The target is a DUF2787 domain-containing protein from Gammaproteobacteria. Its site combines a helix bearing both hydrophobic and polar side chains with nearby strands and loops.

Target sequence: MNTLTFSQAHRAVPVSPKFLELIQQQLNQTQDATGFITVHFRDSTYSSELGGFHPVEVGLREMSKGTVDILYITEFAFSGGPFPELERCIDFDIGNQMAYSQMCGWQDIQHREIRELYQLWETNFLSYVENGCLDEIQVKVN

The starting design is a 65-residue minibinder: MDVREELKEKGYKVIVLPQPLKKVVYFYILNELSDEEFEDLKTILKDFVKENYGEKVEVEFKPPN

The predicted pose of the binder on its target:
Amino acid sequence: MNTLTFSQAHRAVPVSPKFLELIQQQLNQTQDATGFITVHFRDSTYSSELGGFHPVEVGLREMSKGTVDILYITEFAFSGGPFPELERCIDFDIGNQMAYSQMCGWQDIQHREIRELYQLWETNFLSYVENGCLDEIQVKVN
Amino acid sequence: MDVREELKEKGYKVIVLPQPLKKVVYFYILNELSDEEFEDLKTILKDFVKENYGEKVEVEFKPPN
Repeated sequence: MNTLTFSQAHRAVPVSPKFLELIQQQLNQTQDATGFITVHFRDSTYSSELGGFHPVEVGLREMSKGTVDILYITEFAFSGGPFPELERCIDFDIGNQMAYSQMCGWQDIQHREIRELYQLWETNFLSYVENGCLDEIQVKVN
Repeated sequence: MDVREELKEKGYKVIVLPQPLKKVVYFYILNELSDEEFEDLKTILKDFVKENYGEKVEVEFKPPN
């Protein structure tokens, strides 16, 4: 088992130890986790017709051997309208220090309310994973 | 007019966070608003939630004032 160090010289959002443990567990199941890595969480029953829990993608970059950096945490949702497609609905773009919301677009991630939003968002996300609401997890190495 | 365009025109910056296990949608307000602006925003967002999530879904602002 490889123990990863998360390189977070400046963290714009308060990523919790529990979130980091979850990511480490997923990366430890992949022997070639180098370069740019994405971890995908999805509800296998989510659809535009039935709803469900929104998929989440976590982007990571290996900074050195055994050290990774979190670049972004993105939630997607189906758009409304007659031709629904998955679109970014919330994005904590840590690498670029910006946060995205469908309602107001890109904002500076250092805004105080975004820090509070992230904390509740992360709490919900971790609960959804623990309760099996996001039941499919896939690691991709790019 | 899309609600995003209305919010932009009026200078209201909000982020939506639905609570799928509850009958509530949370909104985070990113800018300072007068009492009158806040009441206007509440009306806009209540209509948005009714239209997109249903009449039985509540609106809640986070963090509370």

Every structure here is modeled, and every binding outcome is a prediction, not a measurement. Each round tests an edit against the parent sequence, the best design so far, and only improvements carry forward.

Round 1 is I15W, in the binder's first strand, where isoleucine rests against the target's S101, I114 and L117. In this model, the edit appears to leave the binder worse at binding. The variant has no reliable placement, so its contacts are unknown, but tryptophan is probably too bulky for this space.

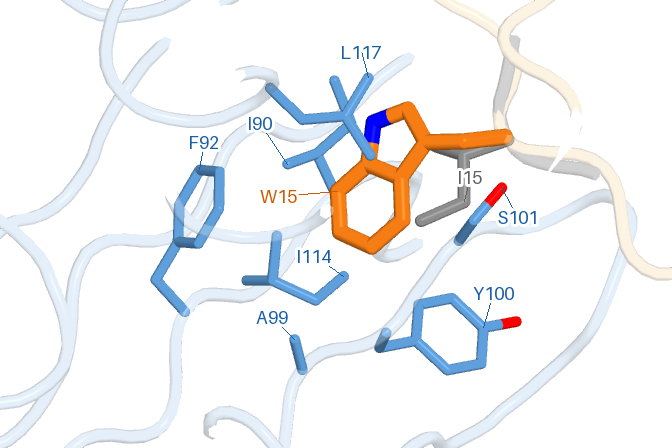
I15W, with the old side chain gray, the new one orange, and target residues including S101, I114 and L117 blue. Dashes in these pictures mark polar contacts in a single prediction; some don't hold up in repeat predictions, and the text doesn't count them.

Round 2 tries P63Y, replacing a loop proline near the binder's tail that touches the target's E116. This edit tends to worsen predicted binding, and the modeled complex is uncertain. Proline restricts the backbone, so losing it may loosen the tail.

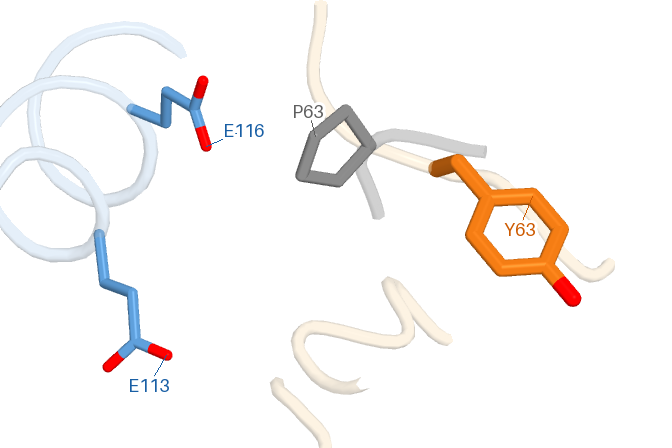
P63Y beside target residues E113 and E116.

Round 3, K13E, reverses the charge of a binder loop residue that only grazes the target's C104 and Q107. Our calculations indicate that it disfavors complex formation. No dependable pose emerges, and the lysine's marginal contacts do not explain the loss.

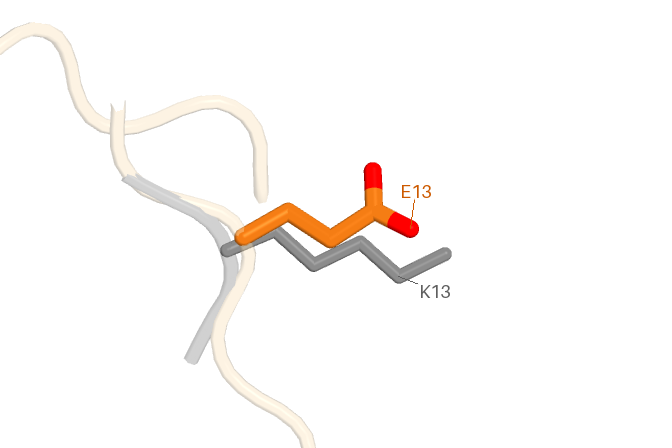
K13E, with the old binder laid onto the new pose and no target residue close enough to draw.

Round 4 makes Y28N in the binder's second strand, where tyrosine lies against E116 and L117 of the target helix. In this variant, predicted recognition of the target is poorer. Its placement is unclear, but small, polar asparagine likely cannot cover the surface that the ring does.

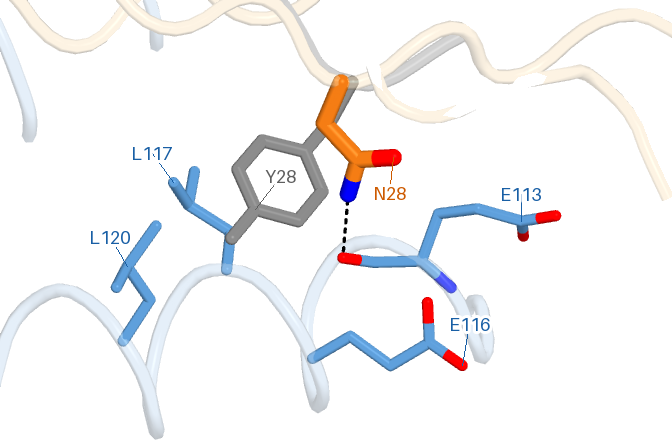
Y28N with target residues E113, E116, L117 and L120.

Round 5 is L30V. This binder loop leucine nestles among the target's Q107, H111 and E113, with a backbone hydrogen bond to H111. Put simply, the edit is expected to make the binder stick less tightly. The new contacts cannot be trusted, though valine, shorter and branched nearer the backbone, may fit less well.

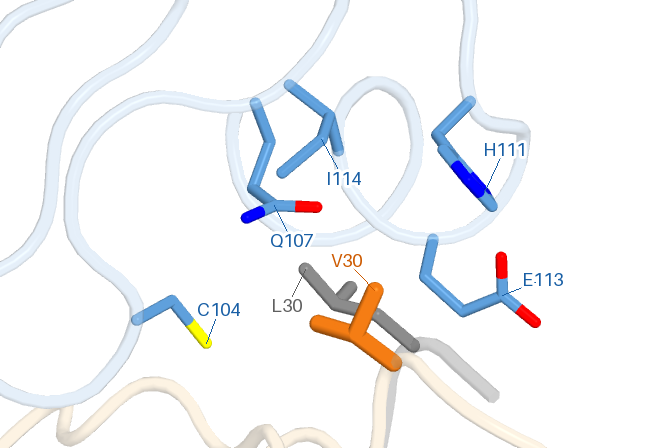
L30V among target residues C104, Q107, H111, E113 and I114.

Round 6, L30F, swaps the same leucine for an aromatic residue beside the target's Q107, H111 and E113. The prediction for this binder is that it binds worse, again without a clear pose. Since both a smaller and a larger hydrophobic residue lose ground, leucine's particular shape seems to matter.

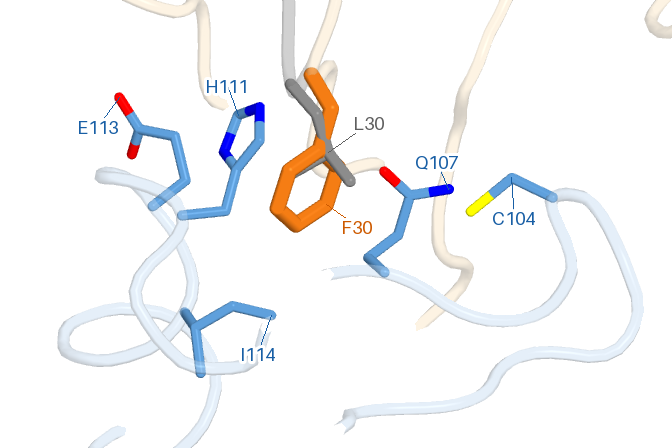
L30F among target residues C104, Q107, H111, E113 and I114.

Round 7 tests L21M in the loop after the binder's first strand, where leucine meets the target's F53 and Y128. In the model, the binder appears no better or worse, so the parent sequence stays. Methionine reaches the same rings, suggesting that either medium-sized hydrophobic side chain can serve.

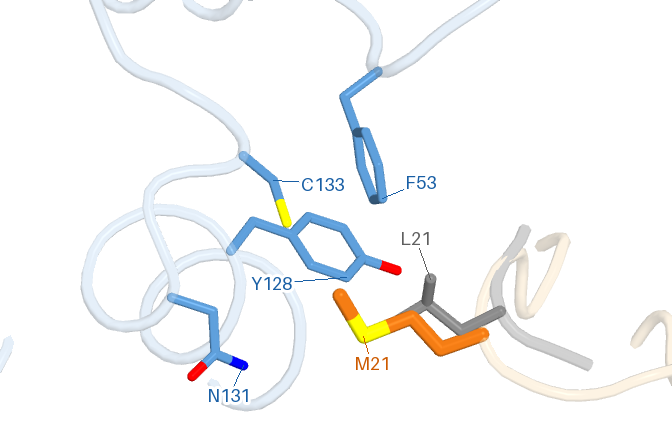
L21M near target residues F53, Y128, N131 and C133.

Round 8 considers Y28F, which removes the hydroxyl from the binder ring lying on the target's E116 and L117. It tends to improve predicted binding and joins the parent sequence. F28 keeps those contacts and adds the target's L120, while binder I15 picks up target C104. Read alongside Y28N, this suggests that the ring does the useful work, and that a wholly nonpolar one better suits the neighboring leucines.

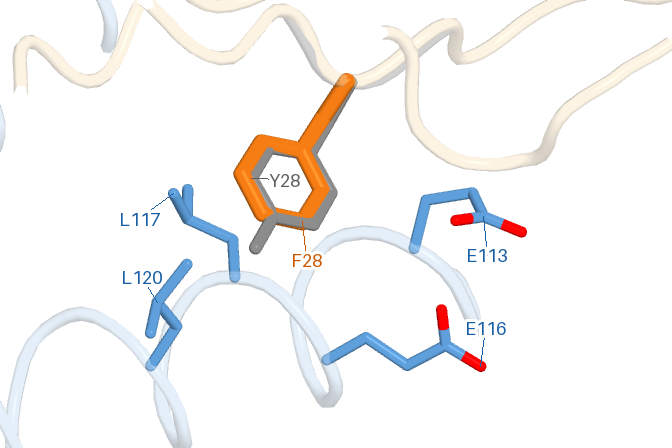
Y28F with target residues E113, E116, L117 and L120.

Round 9, F48Y, adds a hydroxyl to a ring in the binder's second helix that contacts the target's M103. Our calculations indicate that the edit is neutral toward complex formation, and it is not kept. Tyrosine still meets M103, so there is presumably room for its hydroxyl.

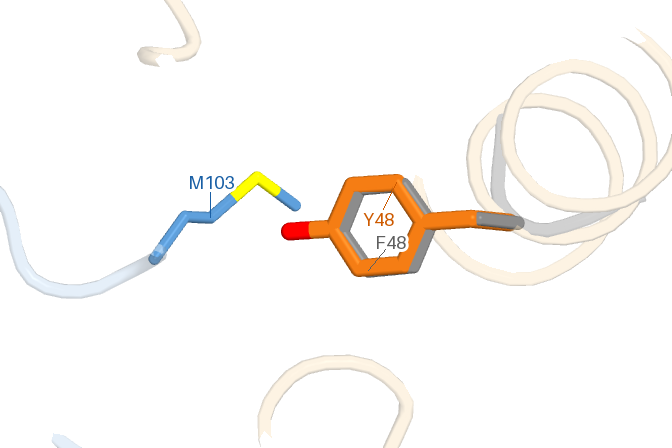
F48Y next to target residue M103.

Round 10 makes N31P at a binder loop position with no consistent target contact. Predicted recognition is intact but no better, leaving the parent sequence unchanged. Proline finds no steady partner either, which may be why it matters little, although binder F27 loses touch with target M103.

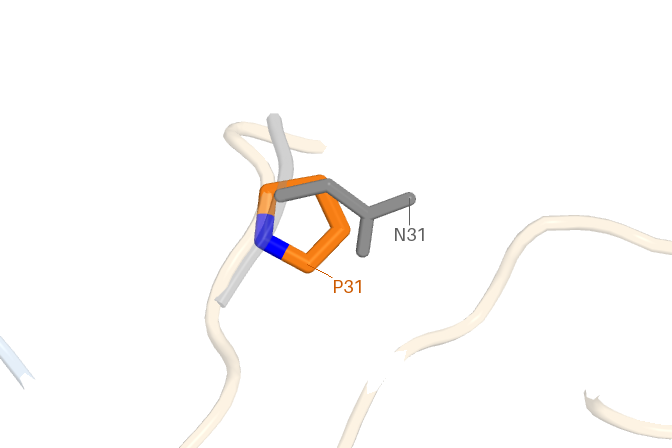
N31P, with no target residue close enough to draw.

Round 11 is L17Q, in the binder's first strand, where leucine presses against the target's L117, L120 and W121. Put simply, this binder is predicted to stick far less tightly, and it cannot be placed with confidence. The likely problem is that burying a polar amide on this hydrophobic patch costs hydrogen bonds to water with little in return.

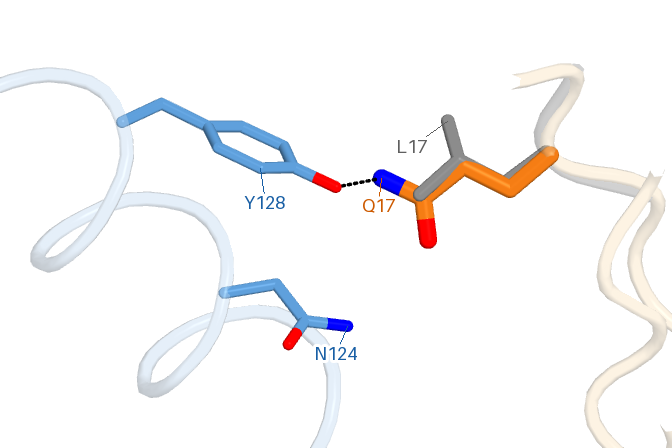
L17Q, with the old binder laid onto the new pose and target residues N124 and Y128 drawn.

Round 12 tries F27Y in the binder's second strand, on another ring touching the target's M103. The computed verdict is that it binds far worse, with no trustworthy complex to inspect. The same swap is tolerated at binder position 48, so F27 may sit in tighter, drier surroundings that cannot accommodate a hydroxyl.

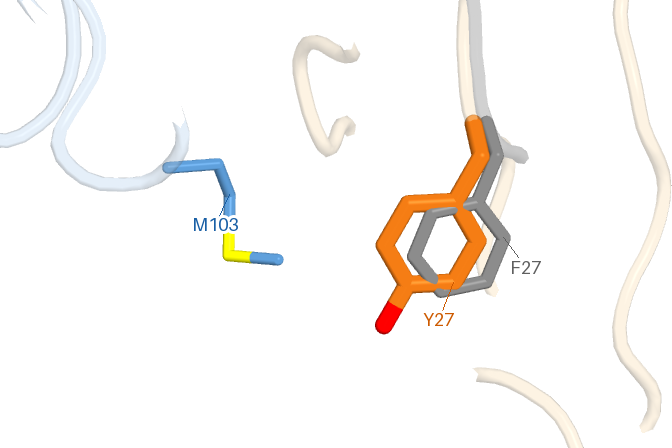
F27Y next to target residue M103.

Round 13, V14M, lengthens a side chain in the binder's first strand that also leans on target M103. In this model, the edit appears to leave the binder far worse at binding, its position unresolved. Compact valine favors strands, and methionine may crowd its neighbors or support the strand less well.

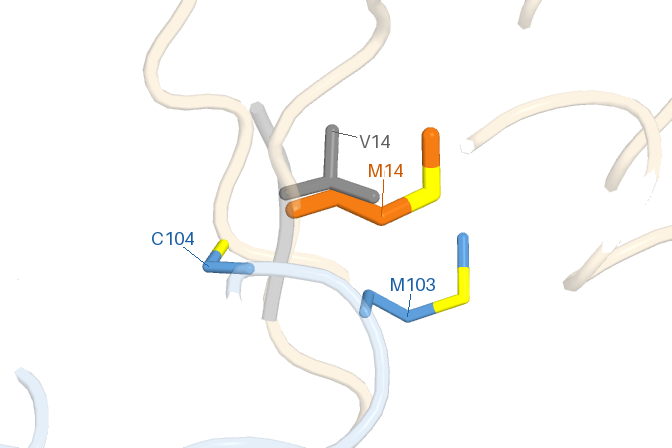
V14M beside target residues M103 and C104.

Round 14 takes up V16E, putting a charge further along that binder strand, where valine contacts the target's M103. The edit tends to improve modeled binding and is carried forward with Y28F. E16 still lies against M103, and binder I15 gains a contact with target I114 that the previous parent sequence lacks. Glutamate's carbon stem may preserve the packing while its charged tip faces water, though the contacts do not fully explain the gain.

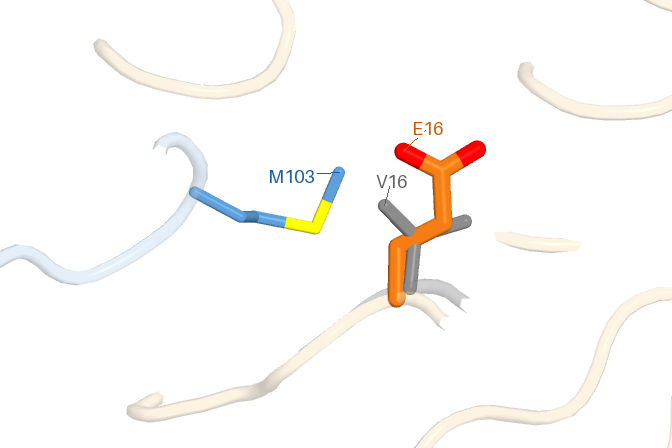
V16E next to target residue M103.

Round 15 is V3W, in the binder's first helix, where valine now only brushes the target's M103. The calculations indicate a neutral effect on complex formation, so valine stays. Tryptophan makes similarly faint contact. Elsewhere, binder K13 and L30 gain target C104 and binder F28 regains target L120, while binder R4, I15 and E16 lose target Q102, I114 and M103, respectively. These shifts may roughly cancel.

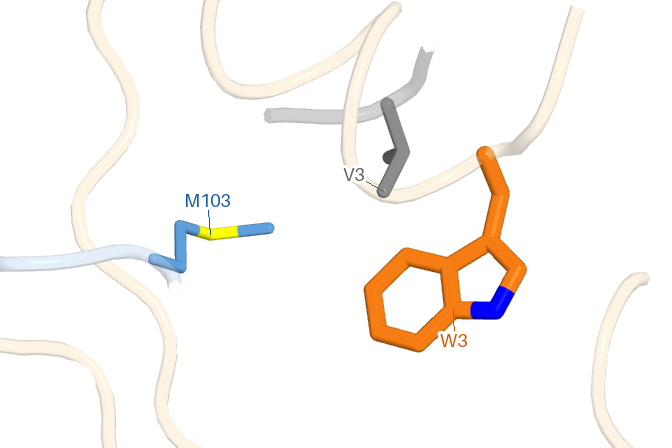
V3W with target residue M103.

Round 16 makes I29E in the binder's second strand, where isoleucine just skims the target's H111 and E113. In this variant, predicted recognition is far poorer, with no convincing pose. Such light contacts hardly account for the drop. Glutamate might repel target E113, or the binder's own fold might need the isoleucine.

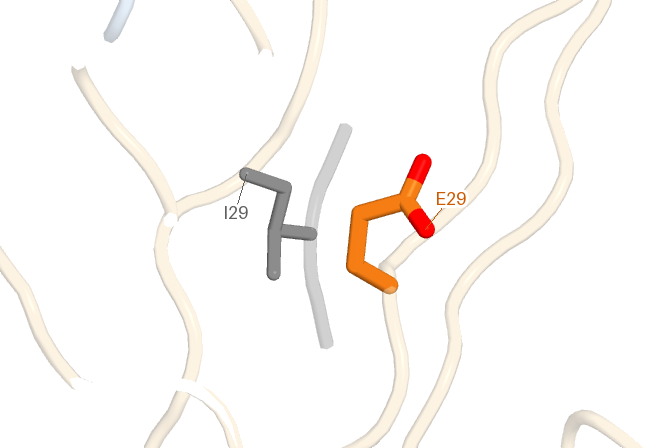
I29E, with the old binder laid onto the new pose and no target residue near enough to show.

Round 17, Q19N, shortens a side chain in the binder's first strand that hydrogen bonds to the target's N124. Put simply, the edit is predicted to make the binder stick more tightly, and it is kept. N19 retains that bond and also reaches target Y128, both hydrogen bonding to it and resting against it. Binder F28 regains target L120, while binder I15 and P20 lose target I114 and Y128, respectively. The shorter side chain probably positions its amide better between its partners.

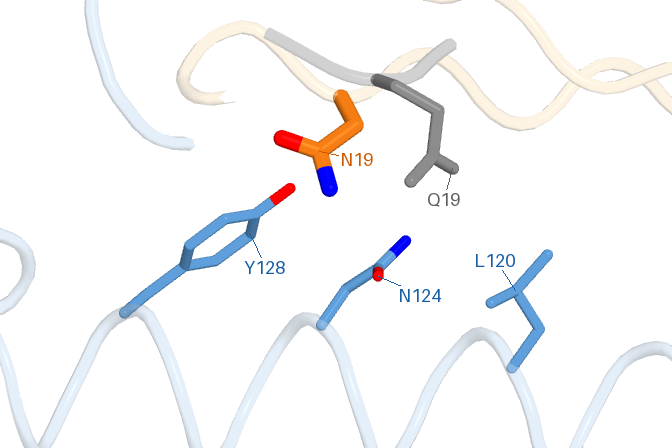
Q19N with target residues L120, N124 and Y128.

The best design overall combines V16E, Q19N and Y28F. Its interface is modeled with confidence, and its predicted binding is far better than that of the start.

Final sequence: MDVREELKEKGYKVIELPNPLKKVVYFFILNELSDEEFEDLKTILKDFVKENYGEKVEVEFKPPN

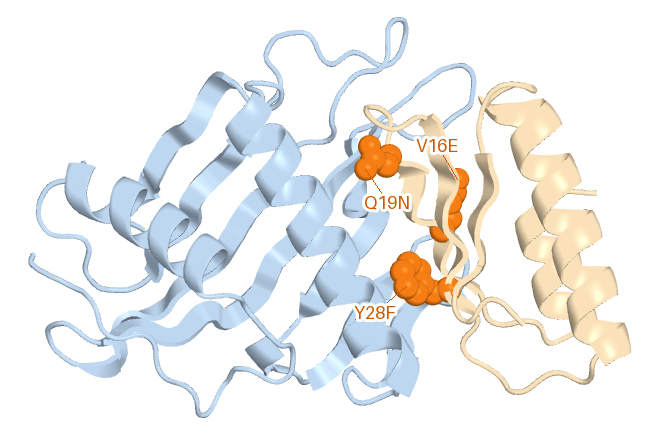
The whole final complex, with the target pale blue, the binder pale orange, and side chains that differ from the start as orange spheres.

So what does this target want? The predictions favor well-fitted hydrophobic side chains along its helix: isoleucine at binder position 15, leucine at 17 against target L117, L120 and W121, phenylalanine at 28, and leucine at 30 beside target H111. Further along the helix, they favor a short amide at binder position 19 to hydrogen bond with target N124 and Y128, and leucine or methionine at 21 against target F53 and Y128. Around target M103, they prefer valine at binder position 14, phenylalanine at 27 and glutamate over valine at 16, while accepting either phenylalanine or tyrosine at 48.

On the binder, the predictions argue most strongly against glutamine at 17, a ring hydroxyl at 27, a longer side chain at 14 and glutamate at 29. They also discourage extra bulk at 15, losing the ring at 28, resizing the leucine at 30 and trading proline for tyrosine at 63. Light contact is no guarantee of freedom: binder positions 3 and 31 tolerate the edits tried, but 13 and 29 are predicted to do better without a negative charge.